# Substitutions in a nanobody modeled against a glycoside hydrolase family protein

The target is a glycoside hydrolase family protein from Enterobacteriaceae, possibly a single domain of it.

Target sequence: MDIKTRLIDYEGSRAYQTRMGYFRNNKYYPYKDSEGLLTVGFGHKVLQGENFNNGITEIDAIRLLEKDIAIAENQLTKL

Starting nanobody, numbered sequentially along the chain: EVQLQASGGGLVQPGGSLRLSCAASGIHSIILSMSWYRQAPGKQREVVATITFLGRTNYQDSVEGRFTISRDMAKNTVYLQMNSLKPEDTAVYFCNARILSGGRRNYWGQGTQVTVSS

Co-folded model of the target and the binder:
Amino acid sequence: MDIKTRLIDYEGSRAYQTRMGYFRNNKYYPYKDSEGLLTVGFGHKVLQGENFNNGITEIDAIRLLEKDIAIAENQLTKL
Amino acid sequence: EVQLQASGGGLVQPGGSLRLSCAASGIHSIILSMSWYRQAPGKQREVVATITFLGRTNYQDSVEGRFTISRDMAKNTVYLQMNSLKPEDTAVYFCNARILSGGRRNYWGQGTQVTVSS
């Protein structure tokens, strides 16, 4: 299943980030989530040593999401 | 605020069926997976079934073939169809959502009681 196809079904994240000003000028900017953790794109936690303060493109946000999903899918196979 | 509302529990005779629902609201990030857990009195909470962002499912051996997890993406709702219920399925059932935001947070719903007895 293509990840972009799944993102079509997940409309709330982009609409929300646009409303809050976290997505603007075709870029995703870091924001603090409800727990105060620095987050960017489709829910990527900003790690020590990373800097996304100038925003990231949608392609980069998707690339981060692909990595994060791969980790989550691998953890499921251990059930 | 993130809320998971589980419902559909009840009292049923052995061999009966129930359908649990869990509706998620207040989530502004990707849901990586949704799972059903159960906890019987005096026992640890255990995973029963999981459905992932890509639609892959996984089941505990004791329920495979009897339980089916499914999802309605438009409603942010996950279901657990429980068929051929046995007394050992008696437990409080909890839904769980693992989201991507902030490094993979887990949110839990309130439990719904399932009781299988004659």

All structures here are computed, so every effect on binding is a prediction rather than a measurement.

## Trial 1: H28→F/L54→D/R104→F

H28→F/L54→D/R104→F, one substitution in each CDR, ranks about level with the starting design. Neither nanobody can be placed reliably on the target, so there are no contacts to compare and little to learn about these positions. The starting design remains the baseline, the best design so far.

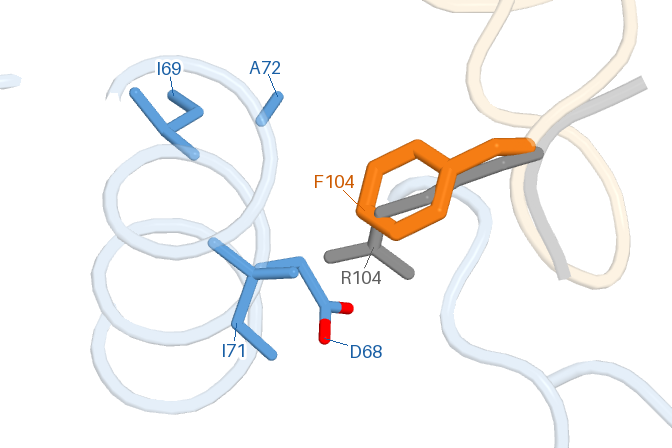
R104→F near target D68, I69, I71 and A72, with the old side chain in gray, the new one in orange and target residues in blue. Dashes in these pictures mark polar contacts in a single prediction; some don't hold up in repeat predictions, and the text doesn't count them.

## Trial 2: S33→G

With S33→G in CDR1, the nanobody is predicted to bind far better. It now takes up a well-defined position on the target, although G33 itself only grazes target L76. So faint a contact is unlikely to explain the gain. More plausibly, removing the serine side chain makes room or lets CDR1 bend differently, allowing neighboring residues to engage. This design becomes the baseline.

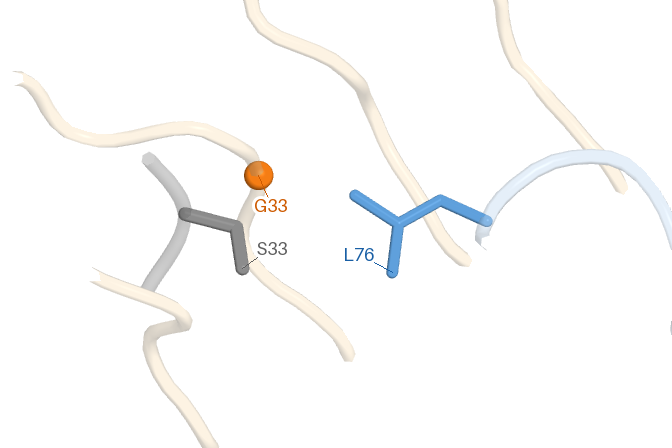
S33→G beside target L76.

## Trial 3: L54→G

L54→G in CDR2 ranks worse. The binder's L54 forms a backbone hydrogen bond to target E73 and rests its side chain against the same residue. Glycine keeps the bond but gives up the packing, and a backbone hydrogen bond between binder G103 and target G43 also disappears. A side chain here probably helps steady the whole interface, so L54 stays.

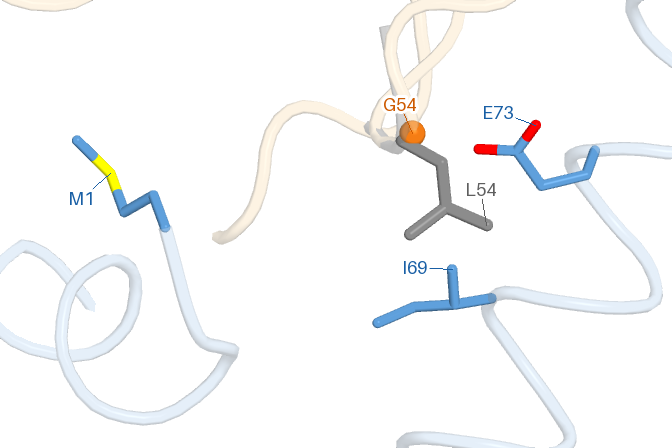
L54→G with target M1, I69 and E73.

## Trial 4: I31→W/L32→M/T52→R

The predicted effect of I31→W/L32→M/T52→R is strongly negative, and the nanobody no longer docks convincingly. In the baseline, CDR1's I31 brushes target R6 and L32 sits against target I69 and A72. CDR2's T52 hydrogen-bonds to target E73 while touching both it and L76. Arginine might seem a natural partner for glutamate, but it may be too long for a space that threonine fills. Any of the substitutions could be responsible, and none is kept.

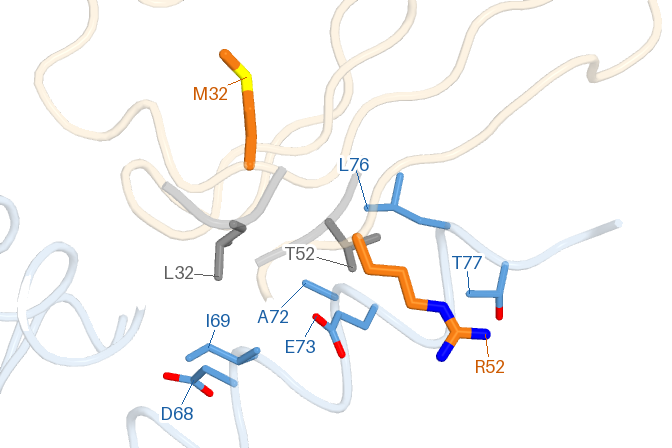
T52→R and L32→M among target D68, I69, A72, E73, L76 and T77.

## Trial 5: I31→F

On its own, I31→F in CDR1 is expected to reduce affinity. Phenylalanine makes only glancing contact with target R6, just as isoleucine does. The ring gains nothing, but the contacts do not explain why it does harm. The baseline keeps I31.

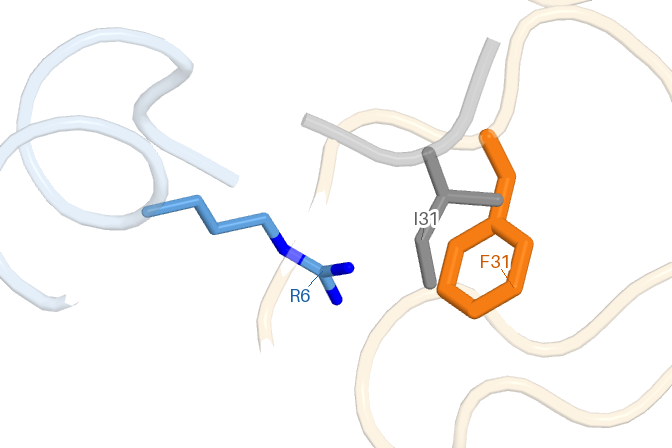
I31→F next to target R6.

## Trial 6: I30→L/R56→G

I30→L/R56→G ranks far lower, and the modeled complex loses its defined arrangement. Beforehand, I30 in CDR1 lightly touches target R6 and L65, and R56 in CDR2 lies against target T77. Glycine removes that side chain and may loosen CDR2, while leucine changes only the branching at position 30. The glycine is the more drastic change, but this pair cannot establish the cause. Both are discarded.

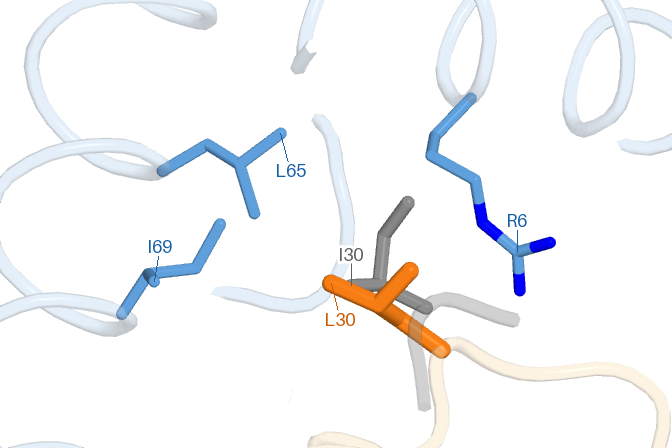
I30→L with target R6, L65 and I69.

## Trial 7: G33→M/F53→Q/G103→Y

The nanobody carrying G33→M/F53→Q/G103→Y is predicted to bind far worse and has no dependable placement. The baseline's G33 lies just within reach of target L76, and G103 in CDR3 pairs backbone to backbone with target G43. F53 in CDR2 presses against target R6 and I69, with a backbone hydrogen bond to E73.

Bulky residues in place of the glycines could obstruct a close approach, and glutamine offers less nonpolar surface than phenylalanine. These possibilities cannot be separated, and the baseline stands.

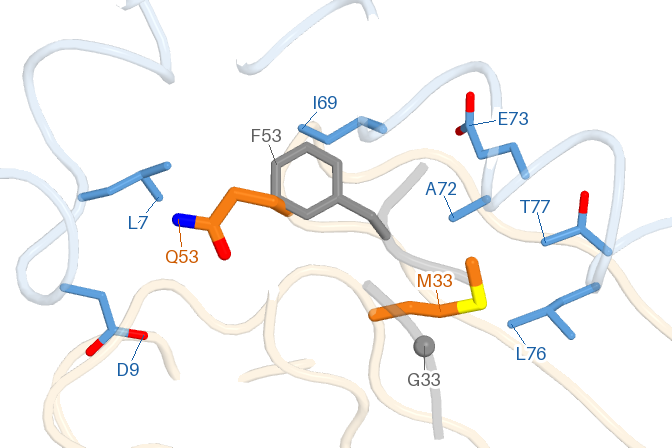
F53→Q and G33→M with target L7, D9, I69, A72, E73, L76 and T77.

## Trial 8: F53→V

F53→V ranks lower than the baseline. Valine still meets target I69, but the contact with target R6 and the backbone hydrogen bond to target E73 are gone. The phenyl ring appears to span a gap that valine cannot, and in doing so may hold the CDR2 backbone where it can bond. A side-chain change can therefore cost a backbone interaction. F53 is retained.

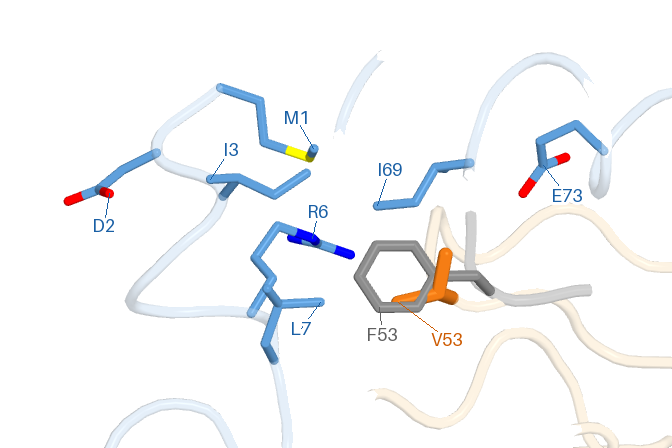
F53→V with target M1, D2, I3, R6, L7, I69 and E73.

## Trial 9: L32→I/R105→Y

L32→I/R105→Y is expected to reduce affinity sharply, leaving the nanobody's position uncertain. In the baseline, L32 fits against target I69 and A72, while R105 in CDR3 forms a salt bridge with target D33 and leans on E35. Tyrosine cannot supply the positive charge that suits this acidic patch. Isoleucine branches closer to the backbone than leucine and may fit the helix surface less well. Either could matter, and neither is carried forward.

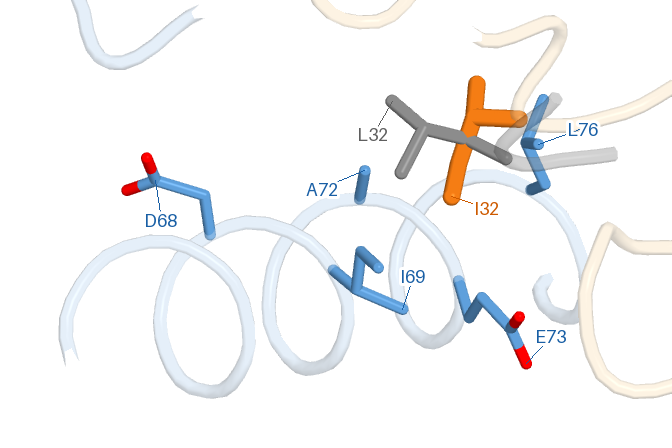
L32→I facing target D68, I69, A72, E73 and L76.

## Trial 10: N58→V/L100→Y/R104→Q

For N58→V/L100→Y/R104→Q, the predicted effect is positive. In CDR2, V58 gives up asparagine's hydrogen bond to the backbone of target T77 but stays against T77 and L79, a sensible setting for a nonpolar side chain.

In CDR3, Y100 keeps leucine's contacts with target G43 and D68, extends to F42, H44 and L65, and hydrogen-bonds to D68 and the H44 backbone. Q104 preserves arginine's hydrogen bond to target Q75 and adds contact with A72. Meanwhile, binder L32 loses touch with target I69. Tyrosine's new contacts are conspicuous, but the gain belongs to the set as a whole, which enters the baseline.

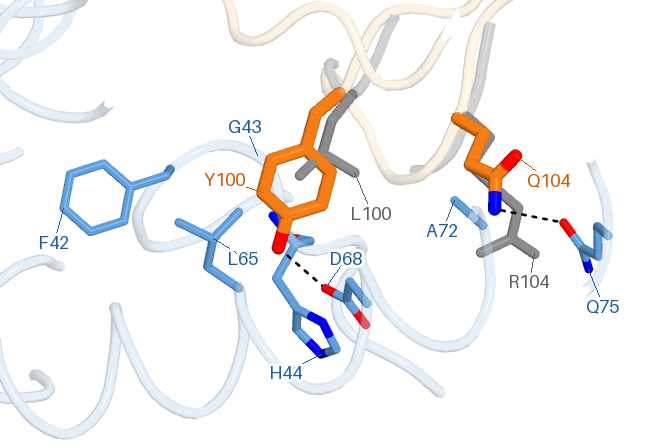
L100→Y and R104→Q with target F42, G43, H44, L65, D68, A72 and Q75.

## Trial 11: Q104→V

Q104→V alone ranks far worse. Glutamine reaches target A72 and hydrogen-bonds to Q75, whereas the short, nonpolar valine makes no lasting contact with the target. Binder R98 loses its own hydrogen bond to Q75 as well. Since both arginine and glutamine at position 104 bond to Q75, the site seems to call for length and a polar tip. Q104 stays.

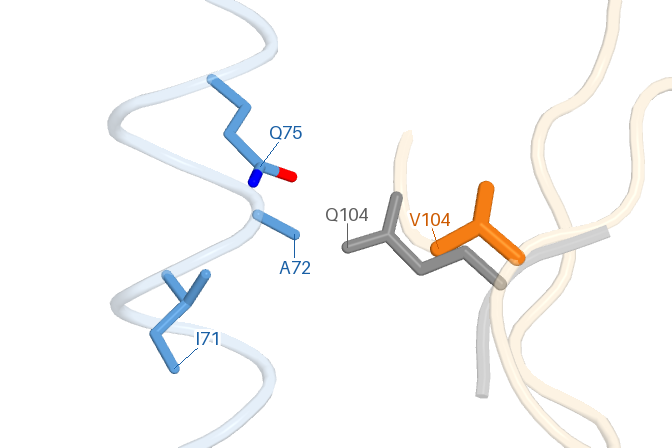
Q104→V near target I71, A72 and Q75.

## Trial 12: H28→T/I30→F

H28→T/I30→F in CDR1 leaves predicted binding essentially unchanged. H28 skims target S13, and threonine skims both Y10 and S13. At position 30, isoleucine contacts target Y10 and L65, and phenylalanine adds R6, L7 and F42. The broader contact brings no net benefit, for reasons the contacts do not reveal, and the baseline is unchanged.

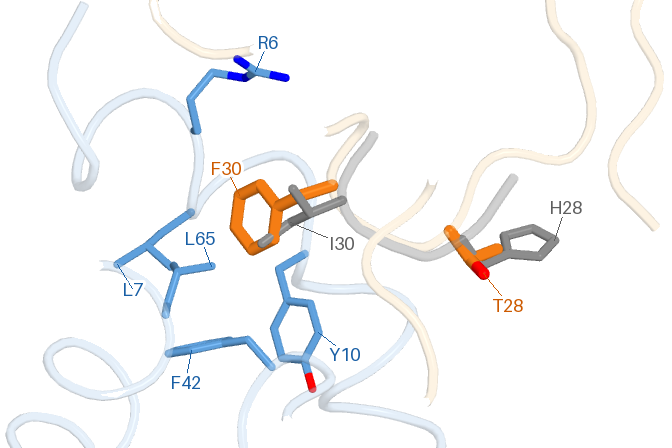
I30→F and H28→T with target R6, L7, Y10, F42 and L65.

## Trial 13: I31→L/Y100→L

I31→L/Y100→L is expected to enhance affinity. Binder I31 only brushes target Y10, and L31 has no persistent contact. Restoring leucine at position 100 keeps the contacts with target G43 and D68 but surrenders tyrosine's hydrogen bonds and wider reach. Elsewhere, binder L32 regains target I69 while binder L54 loses it.

The pair may let CDR1 settle better against the helix, though neither substitution can be credited alone. Tyrosine's extra contacts are evidently dispensable in this combination. Both leucines join the baseline.

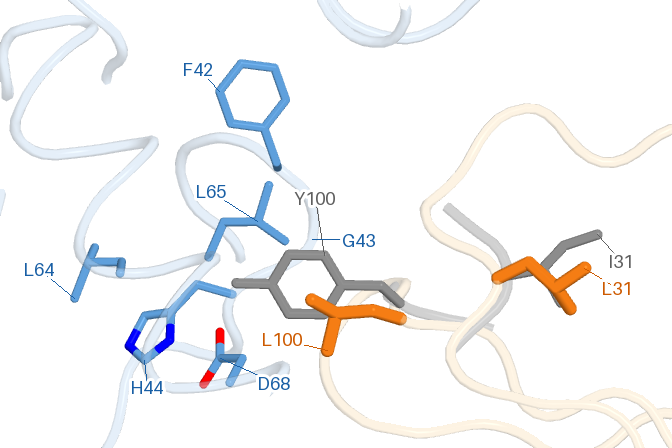
Y100→L and I31→L with target F42, G43, H44, L64, L65 and D68.

## Trial 14: L32→N/R98→Y/G102→T

With L32→N/R98→Y/G102→T, the design ranks much lower and the nanobody shifts on the target. The polar N32 abandons target I69 and A72 and only grazes L76. In CDR3, Y98 meets target L76 as arginine does, but T102 loses glycine's backbone hydrogen bond to target G43.

Binder L100 and G103 also lose G43, and binder I30 leaves target L65. A new contact between binder F53 and target L7 does not compensate. Disruption of both the nonpolar patch and the backbone pairing probably contributes, and the set is dropped.

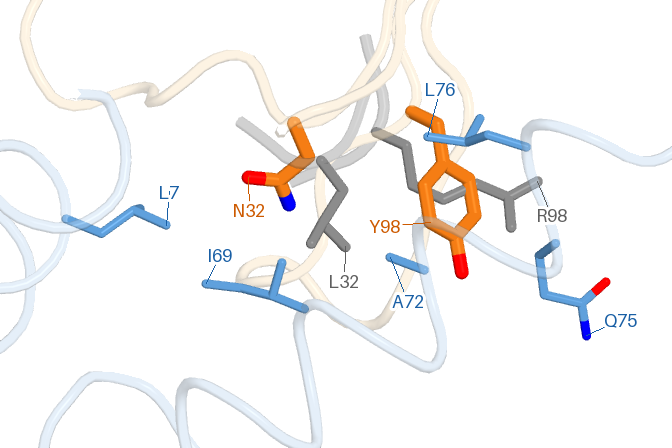
L32→N and R98→Y with target L7, I69, A72, Q75 and L76.

## Trial 15: T50→N/L54→Q/S101→N

The predicted effect of T50→N/L54→Q/S101→N is roughly neutral. In CDR2, N50 stays against target L76 and adds a hydrogen bond to its backbone, while Q54 reproduces leucine's packing and backbone bond with target E73. In CDR3, N101, like serine, is only marginally in touch with target D33 and G43.

Binder L31 gains a backbone hydrogen bond to target R6, and binder F53 reaches target M1, without improving the rank. Position 54 seems to accept a polar side chain that still covers E73. The baseline is kept.

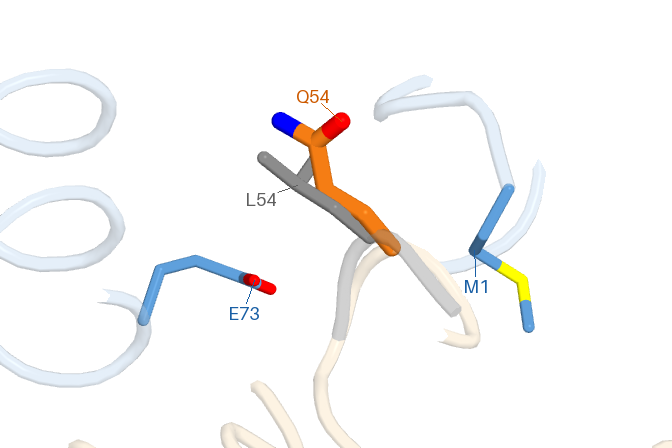
L54→Q beside target M1 and E73.

## Trial 16: I30→W

I30→W in CDR1 is predicted to bind worse. Isoleucine in this baseline contacts target L65, and tryptophan adds Y10 and F42. The contacts alone do not account for the decline, though the large indole may be awkward to accommodate. As with phenylalanine here, touching more of the target does not translate into a better rank. I30 remains.

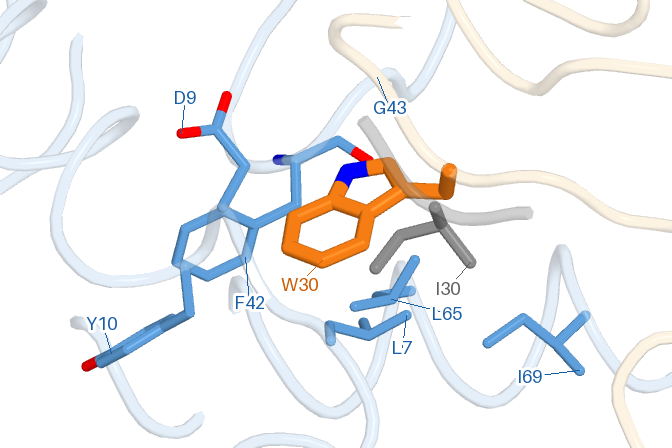
I30→W among target L7, D9, Y10, F42, G43, L65 and I69.

## Trial 17: T52→H/L54→Y/Q104→I

T52→H/L54→Y/Q104→I has a large negative predicted effect. H52 still touches target E73 and L76 but lacks threonine's hydrogen bond to E73. Y54 lies against target M1 and I69 and no longer engages E73. I104 touches target A72 but cannot make glutamine's bond to Q75.

Binder F53 also loses its backbone bond to E73, and binder R56 and V58 come away from target T77. The new nonpolar contacts apparently cannot replace the lost hydrogen bonds, although the blame cannot be divided. None of these substitutions is adopted.

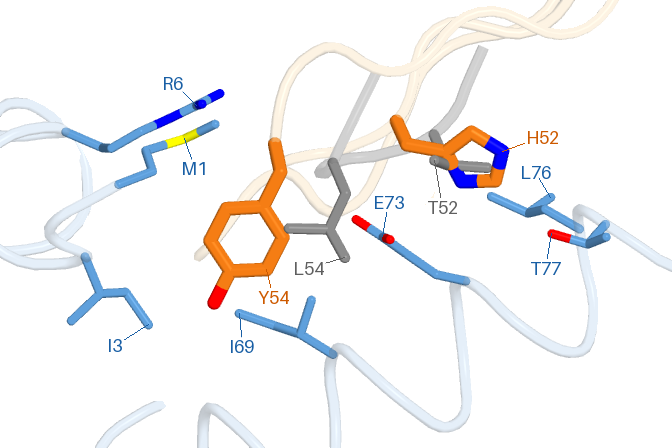
L54→Y and T52→H with target M1, I3, R6, I69, E73, L76 and T77.

## Trial 18: R56→K/G103→T

R56→K/G103→T ranks worse. K56 keeps arginine's charge and its contact with target T77. T103 loses glycine's backbone hydrogen bond to target G43 and only skims L37 and K45, while binder G102 picks up a backbone bond with target K45. The altered CDR3 pairing is the likelier cause, since threonine restricts backbone shapes open to glycine, but a lysine effect cannot be excluded. The baseline stands.

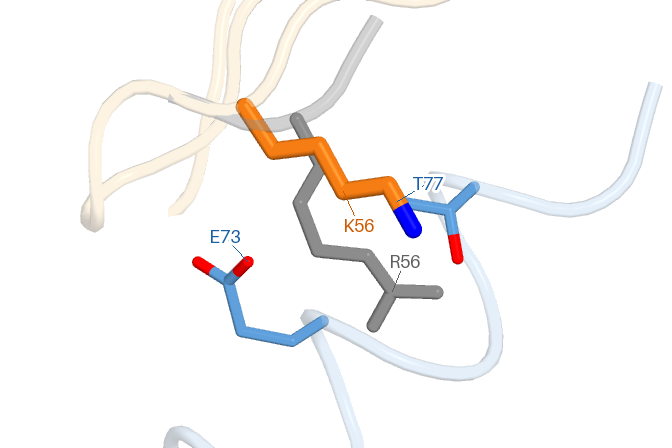
R56→K near target E73 and T77.

## The best design

The best design is the baseline from trial 13, carrying I31→L/S33→G/N58→V/R104→Q, with position 100 back to its original leucine. It is predicted to bind far better than the starting nanobody, through a confidently modeled interface.

Final sequence: EVQLQASGGGLVQPGGSLRLSCAASGIHSILLGMSWYRQAPGKQREVVATITFLGRTVYQDSVEGRFTISRDMAKNTVYLQMNSLKPEDTAVYFCNARILSGGQRNYWGQGTQVTVSS

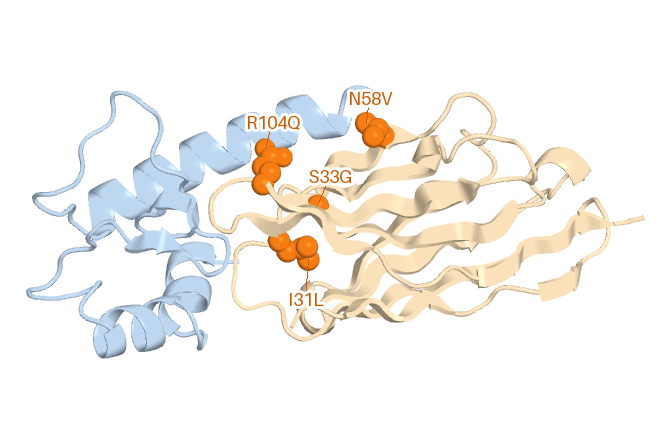
The whole final complex, with the target in pale blue, the binder in pale orange and side chains that differ from the start as orange spheres.

## What this target wants from a binder

The predictions favor close nonpolar packing along the target's helical stretch from L65 to T77. Binder L32 covers I69 and A72, and the ring of F53 spans I3 and I69. Binder I30 meets L65, T50 and R98 meet L76, and R56, V58 and framework V47 cover T77 and the adjoining L79. Glycine at binder position 33 gives the clearest single gain, probably by leaving room.

The favored polar contacts center on target E73 and Q75. E73 takes hydrogen bonds from the binder's compact T52 and from the backbone at 53 and 54, where a leucine- or glutamine-sized side chain at 54 lies against it. Q75 is best served by a long hydrogen-bonding residue at binder position 104, such as glutamine. In CDR3, G102 and G103 pair with the backbone of target G43, L100 rests against G43 and D68, and the positive R105 forms salt bridges with target D33 and E35.

Single substitutions argue against tryptophan at binder position 30, phenylalanine at 31, valine at 53 or 104, and glycine at 54. With less certainty, combined substitutions argue against replacing L32, T52, R105 or the glycines at 33, 102 and 103. Overall, the predictions favor preserving these packing and hydrogen-bonding contacts over adding bulk to touch more of the target.